# Fitting a nanobody to a FAS1-like dehydratase domain

An acidic protein surface is comfortable in water. To cover it, a binder has to repay the carboxylates for the water they lose, while also fitting the nonpolar groups and exposed backbone between them. That is the problem posed by this site on a FAS1-like dehydratase domain-containing protein from a Chloroflexota bacterium, where loops from both ends of the chain lie near a strand.

The target sequence: MTAEPDFHDLARGDEFLLPSFSFDASSIRAYLDATGEPVERWDGVVPPIAAGALALGALMERVPLPGGALHAGQEFEFLRAIAPGESLETLVRVAQRSERRGTLLLALEVELRSSSDGETVLRGRSTVAAPAGEAAS

The starting nanobody (VHH): DVQLVESGGGLVQPGGSLRLSCAASESVSSLGALAWYRQGPGEQRELVAVIKRSGSTEYADSVKGRFTISRDNAKNMVYLLMSNLRPEDTAVYYCNRLGILPWGQGTQVTVSS

Structure prediction before any mutation:
């Protein structure tokens, strides 16, 4: 039995953890093949955008977006290189919530941390716009 | 800043009943879905019962027919009525918004003769 919170029920200050993940050499290669990036450019390191994209994918799986939602903005701050195979965990926080003219705007901050030492390797901010919810009924 | 505080745990004999309470610092009608979880000794925390914003409920197979989750919006309370308790129901019980941090202290339920 599992259940996930509704996107419209998230409040400013809410925090949650996503499952840990790692990005080994074969996963880096698969990502580069799927995106068309040259393998030689990224050999030996995790591309920071790839780590960010996996974290966002996990976030969307954890909190499914409602119909009509738009990913309105994305920013990343890269703090250090990520080694292949390094285990990462993601803390998500609802930094802002506003509702205007039938639109809900959430700003979600993500922080990827190495599981081995707790150091932050990447910070991100995702802005999601969705139709304002009367969905809870 | 939403706080959920569990209470009502205790020692009870097999076949007994117990009602757990969850007091919310804000209106439970505005919080969306609320749930009870439990964690037995050496086990991972598991979802036991959910009450959705709509009022519909869902239960883990292990507690169906014995446990009832309910909500009192006027008192900002969520309850778990546990009947026909078994030793395997022994756990710390937590009230939570489907994994939103932080977890409360929980309330211990011990089913033993």
């Amino acid at each position: 039995m599992t259940a996930e919170p509704d996107f419209h029920d998230l409040a400013r200050g809410d925090e949650f953890l996503l499952p840990s993940f790692s990005f080994d050499a074969s996963s880096i290669r698969a990502y580069l093949d799927a995106t068309g990036e040259p393998v030689e450019r990224w050999d030996g390191v995790v591309p920071p955008i790839a780590a960010g994209a996996l974290a966002l994918g996990a976030l969307m799986e954890r909190v499914p977006l409602p119909g009509g939602a738009l990913h309105a903005g994305q920013e990343f701050e890269f703090l250090r290189a990520i080694a292949p195979g390094e285990s990462l965990e993601t803390l998500v926080r609802v930094a802002q919530r506003s509702e205007r003219r039938g639109t809900l705007l959430l700003a979600l901050e993500v922080e990827l941390r190495s599981s081995s030492d707790g150091e932050t390797v990447l910070r991100g901010r995702s802005t999601v716009a969705a139709p304002a919810g009367e969905a809870a009924s | 800043d939403v706080q959920l505080v569990e209470s009502g745990g205790g020692l009870v004999q097999p076949g007994g009943s117990l009602r757990l309470s969850c007091a919310a610092s804000e209106s439970v009608s505005s919080l969306g879905a609320l749930a009870w979880y439990r964690q037995g000794p050496g086990e991972q925390r598991e979802l036991v019962a959910v009450i959705k914003r709509s009022g519909s409920t869902e239960y883990a197979d292990s507690v169906k027919g014995r446990f009832t989750i309910s909500r009192d919006n006027a008192k900002n309370m969520v309850y778990l009525l546990m009947s026909n308790l078994r030793p395997e129901d022994t756990a710390v019980y937590y009230c939570n918004r489907l994994g939103i941090l932080p977890w409360g202290q929980g309330t211990q339920v011990t089913v033993s003769s």

Residues are numbered sequentially along each chain, without an antibody numbering scheme. All structures here are computed, and every effect on binding is a model's judgment of the interface rather than a measurement. Each variant makes its swaps in the incumbent, the best nanobody so far, and is compared with it.

## CDR3 and the target strand

What happens when S54A in CDR2 is paired with L101P in CDR3?

The variant is predicted to bind far more weakly than the starting design. The binder's Ser54 has no steady partner, but its Leu101 lies against target Glu15 and Phe16 and forms a backbone-to-backbone hydrogen bond with Glu15. After the swaps, the nanobody cannot be placed with confidence. Proline lacks an amide hydrogen and restricts the backbone, so it plausibly spoils that pairing, though S54A may contribute.

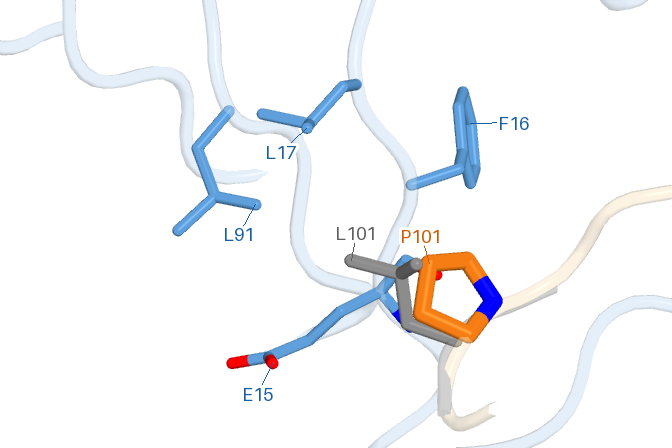
L101P is laid onto the earlier design's pose, with the old side chain gray, the new one orange and target Glu15, Phe16, Leu17 and Leu91 blue. Each close-up shows one of several predicted models, with close polar atoms joined by dashes; the description keeps to bonds found in a majority of the models.

How does CDR3 respond to the neighboring swaps L98P and G99A?

The result is a large predicted loss. In the incumbent, Leu98 rests on target Ala3, Glu4 and Pro5, and its backbone hydrogen-bonds to target Arg62. The binder's Gly99 only grazes target Glu15, Phe16 and Arg62. The variant yields no dependable structure of the complex. Both swaps limit backbone freedom, which may keep the loop from taking the shape it needs.

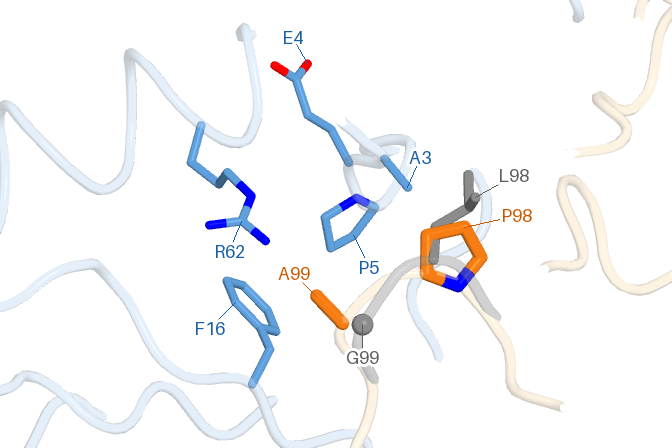
L98P and G99A are shown with target Ala3, Glu4, Pro5, Phe16 and Arg62.

What about tryptophans farther along CDR3, with I100W and L101W?

Together they are predicted to destabilize the complex greatly. The incumbent's Ile100 sits against target Asp14 and Phe16, while its Leu101 covers target Glu15 and Phe16. Where the tryptophans would settle is uncertain. They keep the segment hydrophobic, so their broad, rigid rings are the likelier difficulty.

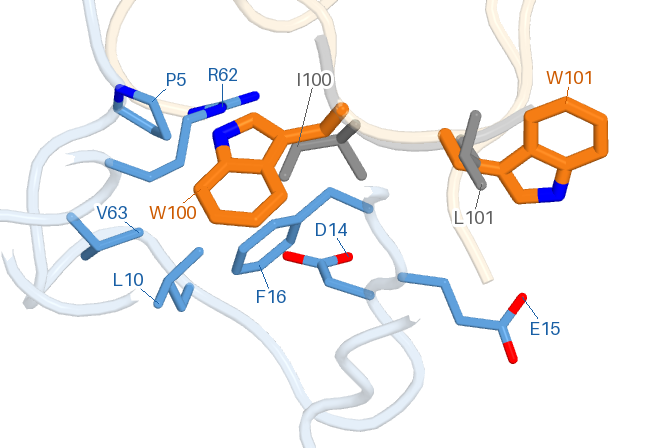
I100W and L101W are overlaid on the earlier pose, near target Pro5, Asp14, Glu15 and Phe16.

What comes of R97N and L98Y in the same loop?

Binding is predicted to be much weaker. The binder's Arg97 forms a salt bridge with target Asp14, and its Leu98 lies along target Ala3 to Pro5. Neither replacement can be assigned reliable contacts. Short, neutral asparagine cannot supply a salt bridge, and tyrosine may fit poorly where leucine sits, so either swap could be responsible.

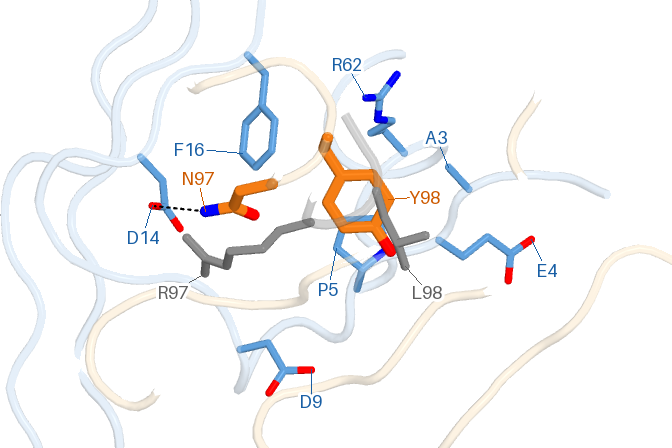
R97N and L98Y appear beside target Ala3, Glu4, Pro5, Asp9 and Asp14.

How does the nanobody fare with L31Y in CDR1 and G99Y in CDR3?

This pair brings a large predicted loss. The incumbent's Leu31 makes no lasting contact, and its Gly99 just brushes target Glu15, Phe16 and Arg62. With the tyrosines present, no convincing arrangement emerges. A ring in place of glycine could crowd the target strand, although the effect of L31Y cannot be separated out.

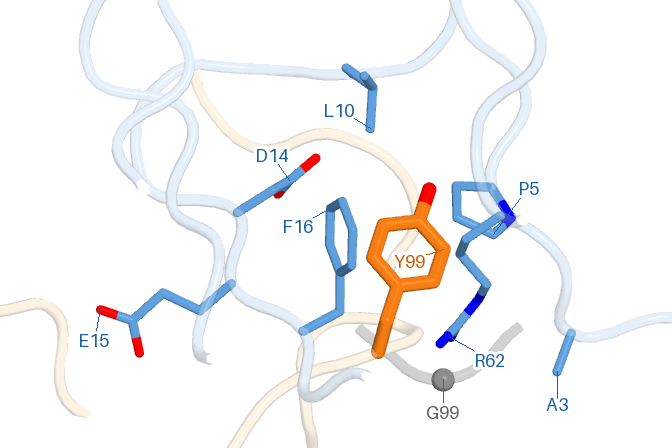
G99Y is drawn among target Asp14, Glu15, Phe16 and Arg62.

What follows from R97K and I100N in CDR3?

The variant is predicted to bind far more weakly, so the starting design remains the incumbent. Its Arg97 pairs with target Asp14, and its Ile100 touches target Asp14 and Phe16, whereas the variant's placement is unresolved. Lysine keeps the charge but changes the reach and hydrogen-bonding geometry. Asparagine puts a polar amide beside the target's phenyl ring, which is probably a poor match.

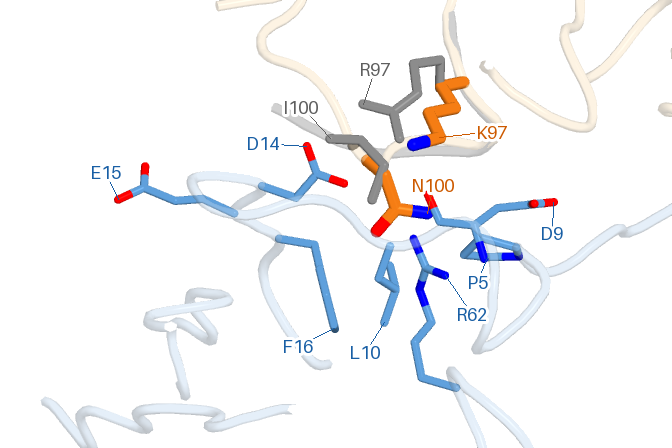
R97K and I100N are superimposed on the earlier pose, with target Asp9, Asp14, Glu15 and Phe16.

## The loops around target Asp9 and Asp14

What do L31V in CDR1 and S54K in CDR2 do?

The variant is predicted to bind more tightly and becomes the incumbent, carrying both swaps forward. Neither original residue has a steady contact. Now Val31 lightly touches target Asp9, and Lys54 reaches the target's last residue, Ser137. A long, positive side chain may suit the target's acidic tail, but the gain belongs to the pair of swaps.

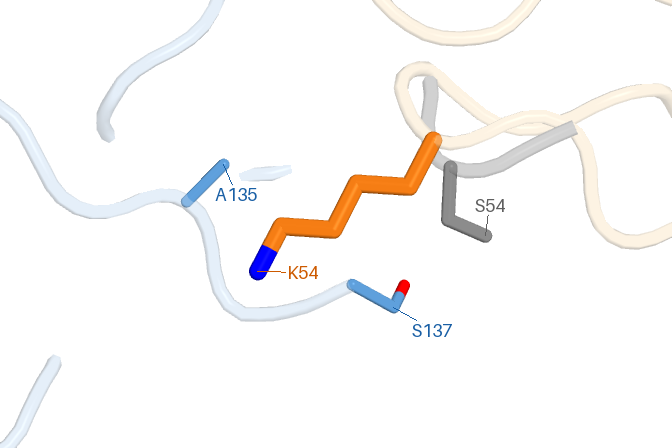
S54K is shown with target Ala135 and Ser137.

How do R53K and E58Y, both in CDR2, affect the complex?

They are predicted to destabilize it and are not kept. The binder's Lys53 retains the salt bridge that Arg53 makes with target Asp9. Its Tyr58 settles against target Met1, which Glu58 only skims, but its Val50 loses contact with that methionine. The tyrosine may merely trade one contact for another, and these small shifts do not clearly explain the loss.

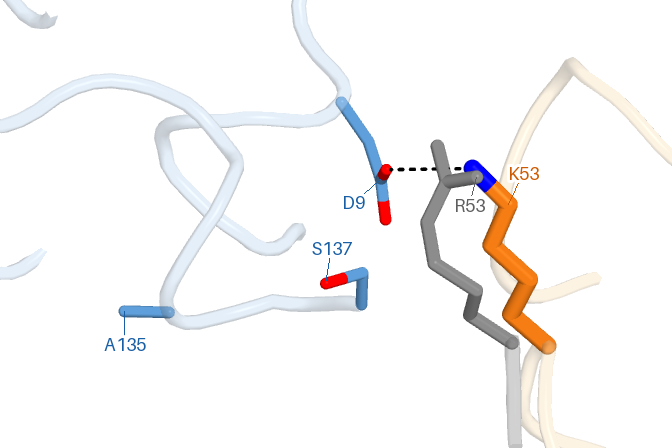
R53K appears with target Asp9, Ala135 and Ser137.

What if CDR3 takes G99L and I100R?

A large predicted loss follows. The incumbent's Gly99 sits just within reach of target Glu15, Phe16 and Arg62, and its Ile100 leans on target Asp14 and Phe16. The variant has no trustworthy placement. Although arginine could in principle pair with a nearby acid, it gives up isoleucine's compact nonpolar shape, and leucine may not fit the space that glycine occupies.

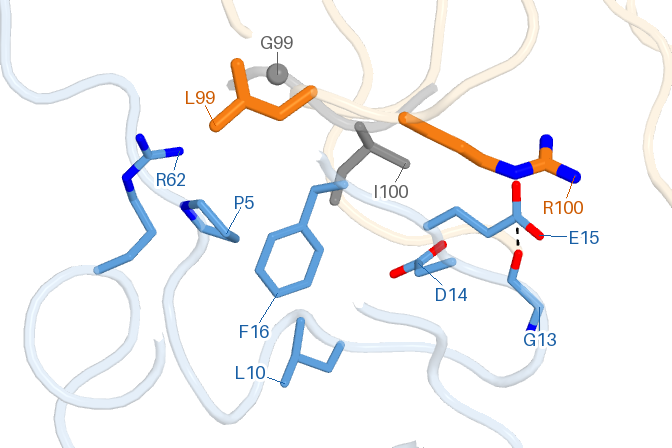
G99L and I100R are drawn with target Asp14, Glu15, Phe16 and Arg62.

Where do V31Y in CDR1 and R53M in CDR2 lead?

This nanobody is predicted to bind much more weakly. Both of the original binder residues face target Asp9, Val31 with a glancing touch and Arg53 with a salt bridge. The new residues cannot be located reliably against the target. Methionine has length but no charge, and tyrosine adds bulk beside the same aspartate, so both may play a part.

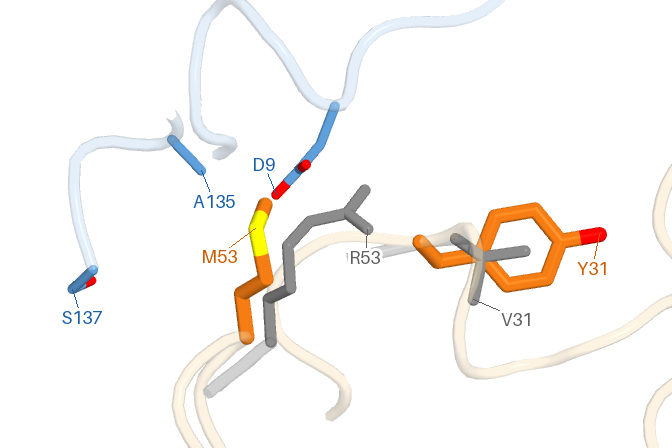
V31Y and R53M are laid onto the earlier pose, beside target Asp9, Ala135 and Ser137.

What is the effect of R53I and E58V in CDR2?

The swaps are predicted to destabilize the complex severely. They remove the binder arginine that pairs with target Asp9 and the glutamate that grazes target Met1, leaving the binding arrangement in doubt. Both uncharged replacements tried so far at position 53 fare worse than lysine. This suggests that the charge matters in this incumbent, though each comes with a different second swap.

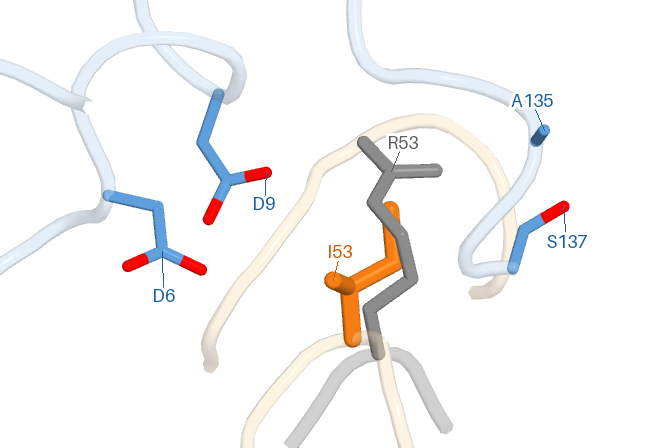
R53I is shown near target Asp6, Asp9, Ala135 and Ser137.

## The target's N-terminal stretch

How does E58Y in CDR2 combine with L98F in CDR3?

The combination gives a large predicted loss. The incumbent's Glu58 scarcely meets target Met1, while its Leu98 fits along target Ala3, Glu4 and Pro5. No credible complex is found for the variant. Since E58Y accompanies a smaller loss when paired with R53K, suspicion falls on phenylalanine, whose ring, like tyrosine's, may be the wrong shape here.

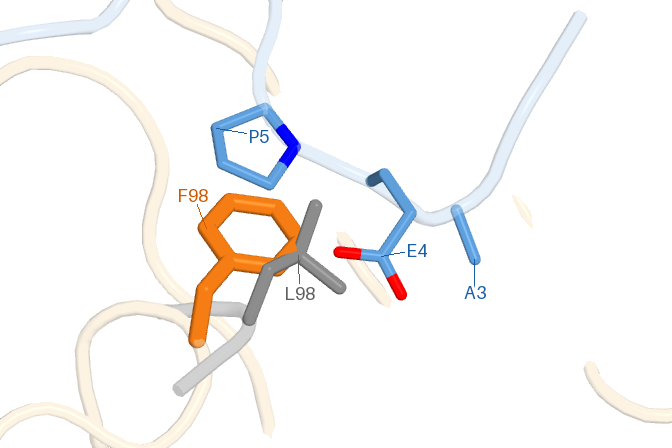
L98F appears beside target Ala3, Glu4 and Pro5.

What happens with G32R in CDR1 and R97L in CDR3?

The variant is predicted to bind far more weakly. In the incumbent, Gly32 brushes target Asp9, and Arg97 both hydrogen-bonds to that residue's backbone and forms a salt bridge with target Asp14. Leucine's side chain can do neither. The variant's structure is too uncertain to show what the new arginine does, but it apparently fails to compensate.

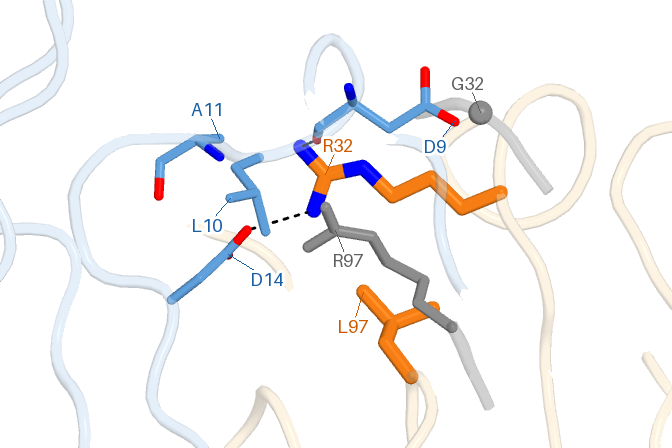
G32R and R97L are shown with target Asp9, Leu10, Ala11 and Asp14.

What about lysines in CDR1 and CDR3, with V31K and L98K?

This is a predicted gain, and the variant becomes the incumbent with both swaps. Lys31 rests on target Ala11, replacing valine's faint contact with target Asp9. Where Leu98 lay against the target's N-terminal loop, Lys98 keeps contact with target Glu4, hydrogen-bonds to the backbone of target Thr2 and Glu4, and forms a salt bridge with target Asp6. Lysine plausibly suits this loop because its flexible stem can pack while its charged tip meets carbonyls and a carboxylate.

The interface also shifts elsewhere. The backbone of binder Ala33 gains a hydrogen bond to target Asp9, and framework Tyr37 meets target Ala3 and hydrogen-bonds to its backbone. In exchange, the binder loses position 98's backbone bond to target Arg62, Leu47's contact with target Ala3, Val50's with target Met1, and Arg53's salt bridge with target Asp9. Neither swap can take the credit alone.

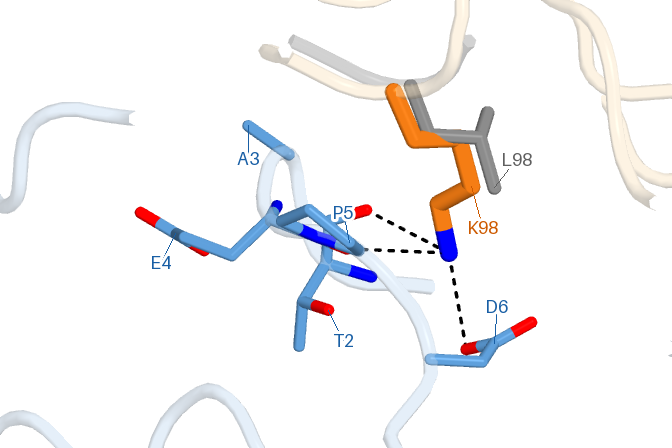
L98K is drawn with target Thr2, Ala3, Glu4, Pro5 and Asp6.

How do A33H in CDR1 and L101N in CDR3 turn out?

They are predicted to destabilize the complex greatly. Both original residues hydrogen-bond through their backbones, Ala33 to target Asp9 and Leu101 to target Glu15, and the leucine also covers target Glu15 and Phe16. The variant finds no well-defined position. Histidine may be too large for such a close approach, while asparagine would give up nonpolar packing.

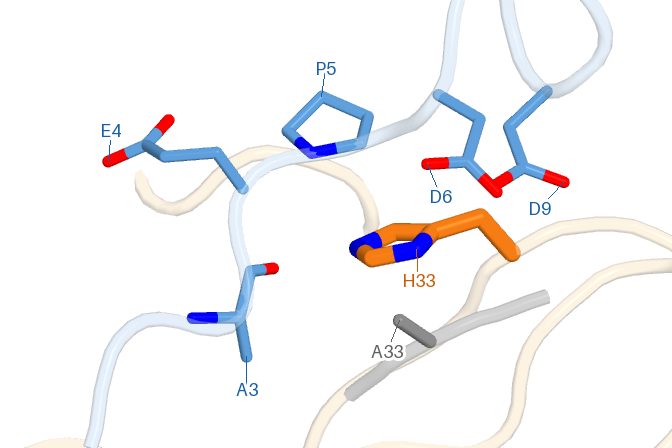
A33H appears with target Ala3, Glu4, Pro5, Asp6 and Asp9.

## The surface from target Asp9 to Phe16

What results from K31R in CDR1 and I100E in CDR3?

Much weaker binding is predicted. The incumbent's Lys31 touches target Ala11, and its Ile100 nestles among target Pro5, Asp14 and Phe16. The new contacts cannot be read with confidence. K31R preserves charge, so the likelier culprit is glutamate, which would bring a negative charge next to both an aspartate and a nonpolar patch.

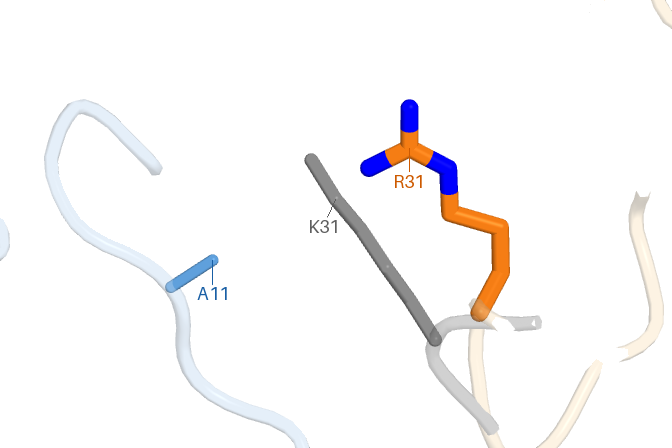
K31R is overlaid on the earlier pose, next to target Ala11.

How does the nanobody respond to R53L in CDR2 and I100T in CDR3?

It is predicted to bind more weakly. In this incumbent, Arg53 pairs backbone to backbone with target Ser137, whereas Leu53 has no steady partner. Thr100 keeps isoleucine's contact with target Asp14 but loses target Pro5 and Phe16. The binder's Leu101 also slips off Phe16 and its Lys98 stops packing against target Glu4, although its Leu47 regains target Ala3. Thinner cover on Phe16 is a plausible cause, but R53L may share the blame.

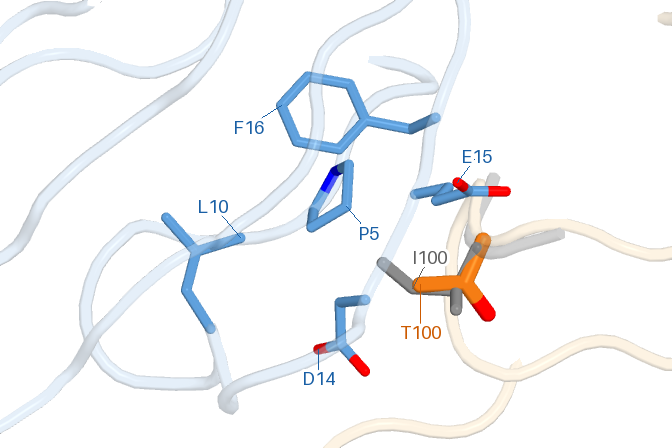
I100T is shown among target Pro5, Leu10, Asp14, Glu15 and Phe16.

What does G32R in CDR1 do alongside R97G in CDR3?

The outcome is a large predicted loss, and the incumbent stays. The binder's Gly32 only skims target Asp9, Ala136 and Ser137, while Arg32 lies against Asp9 and takes over the salt bridge with target Asp14. Gly97 keeps neither that bridge nor the bond to the Asp9 backbone, and binder Ile100 loses target Phe16. Reaching the same acid from another loop seems not to replace what Arg97 does, which may include holding CDR3 in position.

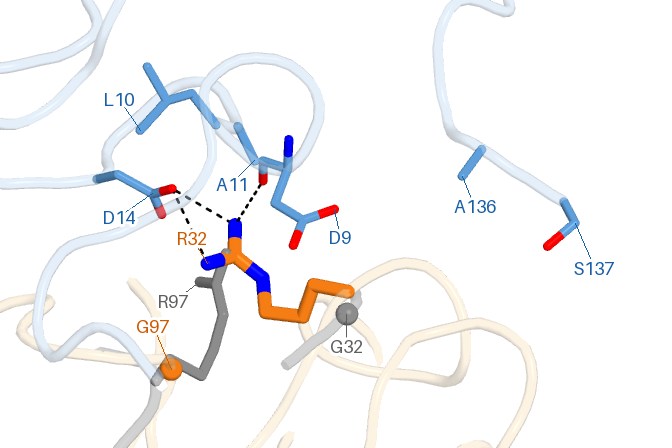
G32R and R97G are drawn with target Asp9, Asp14, Ala136 and Ser137.

## The whole interface

The best design overall differs from the start by L31K (by way of valine), S54K and L98K. It is predicted to bind far more tightly than the starting nanobody, and its interface is modelled with confidence.

Its sequence: DVQLVESGGGLVQPGGSLRLSCAASESVSSKGALAWYRQGPGEQRELVAVIKRKGSTEYADSVKGRFTISRDNAKNMVYLLMSNLRPEDTAVYYCNRKGILPWGQGTQVTVSS

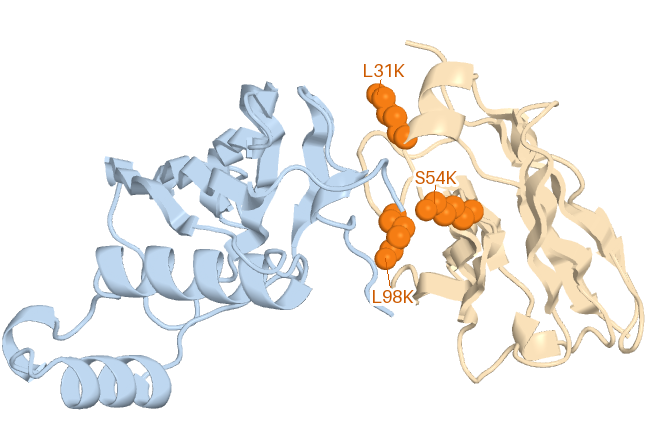
The final complex shows the target in pale blue and the binder in pale orange, with side chains that differ from the start as orange spheres.

The predictions favor positive side chains arranged around a compact nonpolar patch, though paired swaps make each preference an inference. CDR3 carries much of the interface. Position 97 favors arginine, for target Asp14 and the Asp9 backbone, and position 98 favors lysine, for target Asp6 and the nearby backbone. Glycine is best left at 99, while aliphatic Ile100 and Leu101 cover target Phe16, with the Leu101 backbone paired to target Glu15.

Around this core, the favored design sets Lys31 against target Ala11, a small Ala33 by target Asp9, Lys52 and Arg53 at target Ser137, and Lys54 in a salt bridge with target Glu134. The binder's Tyr37, Leu47 and Glu58 meet the target's first few residues.

The predictions argue against proline at binder positions 98 and 101, aromatic rings at 31 or from 98 to 101, polar or charged replacements at 100 and 101, and added bulk at 32, 33 or 99. They also favor keeping Arg53 and Arg97 where they are, since even on this acidic surface the value of a positive charge appears to depend on its position.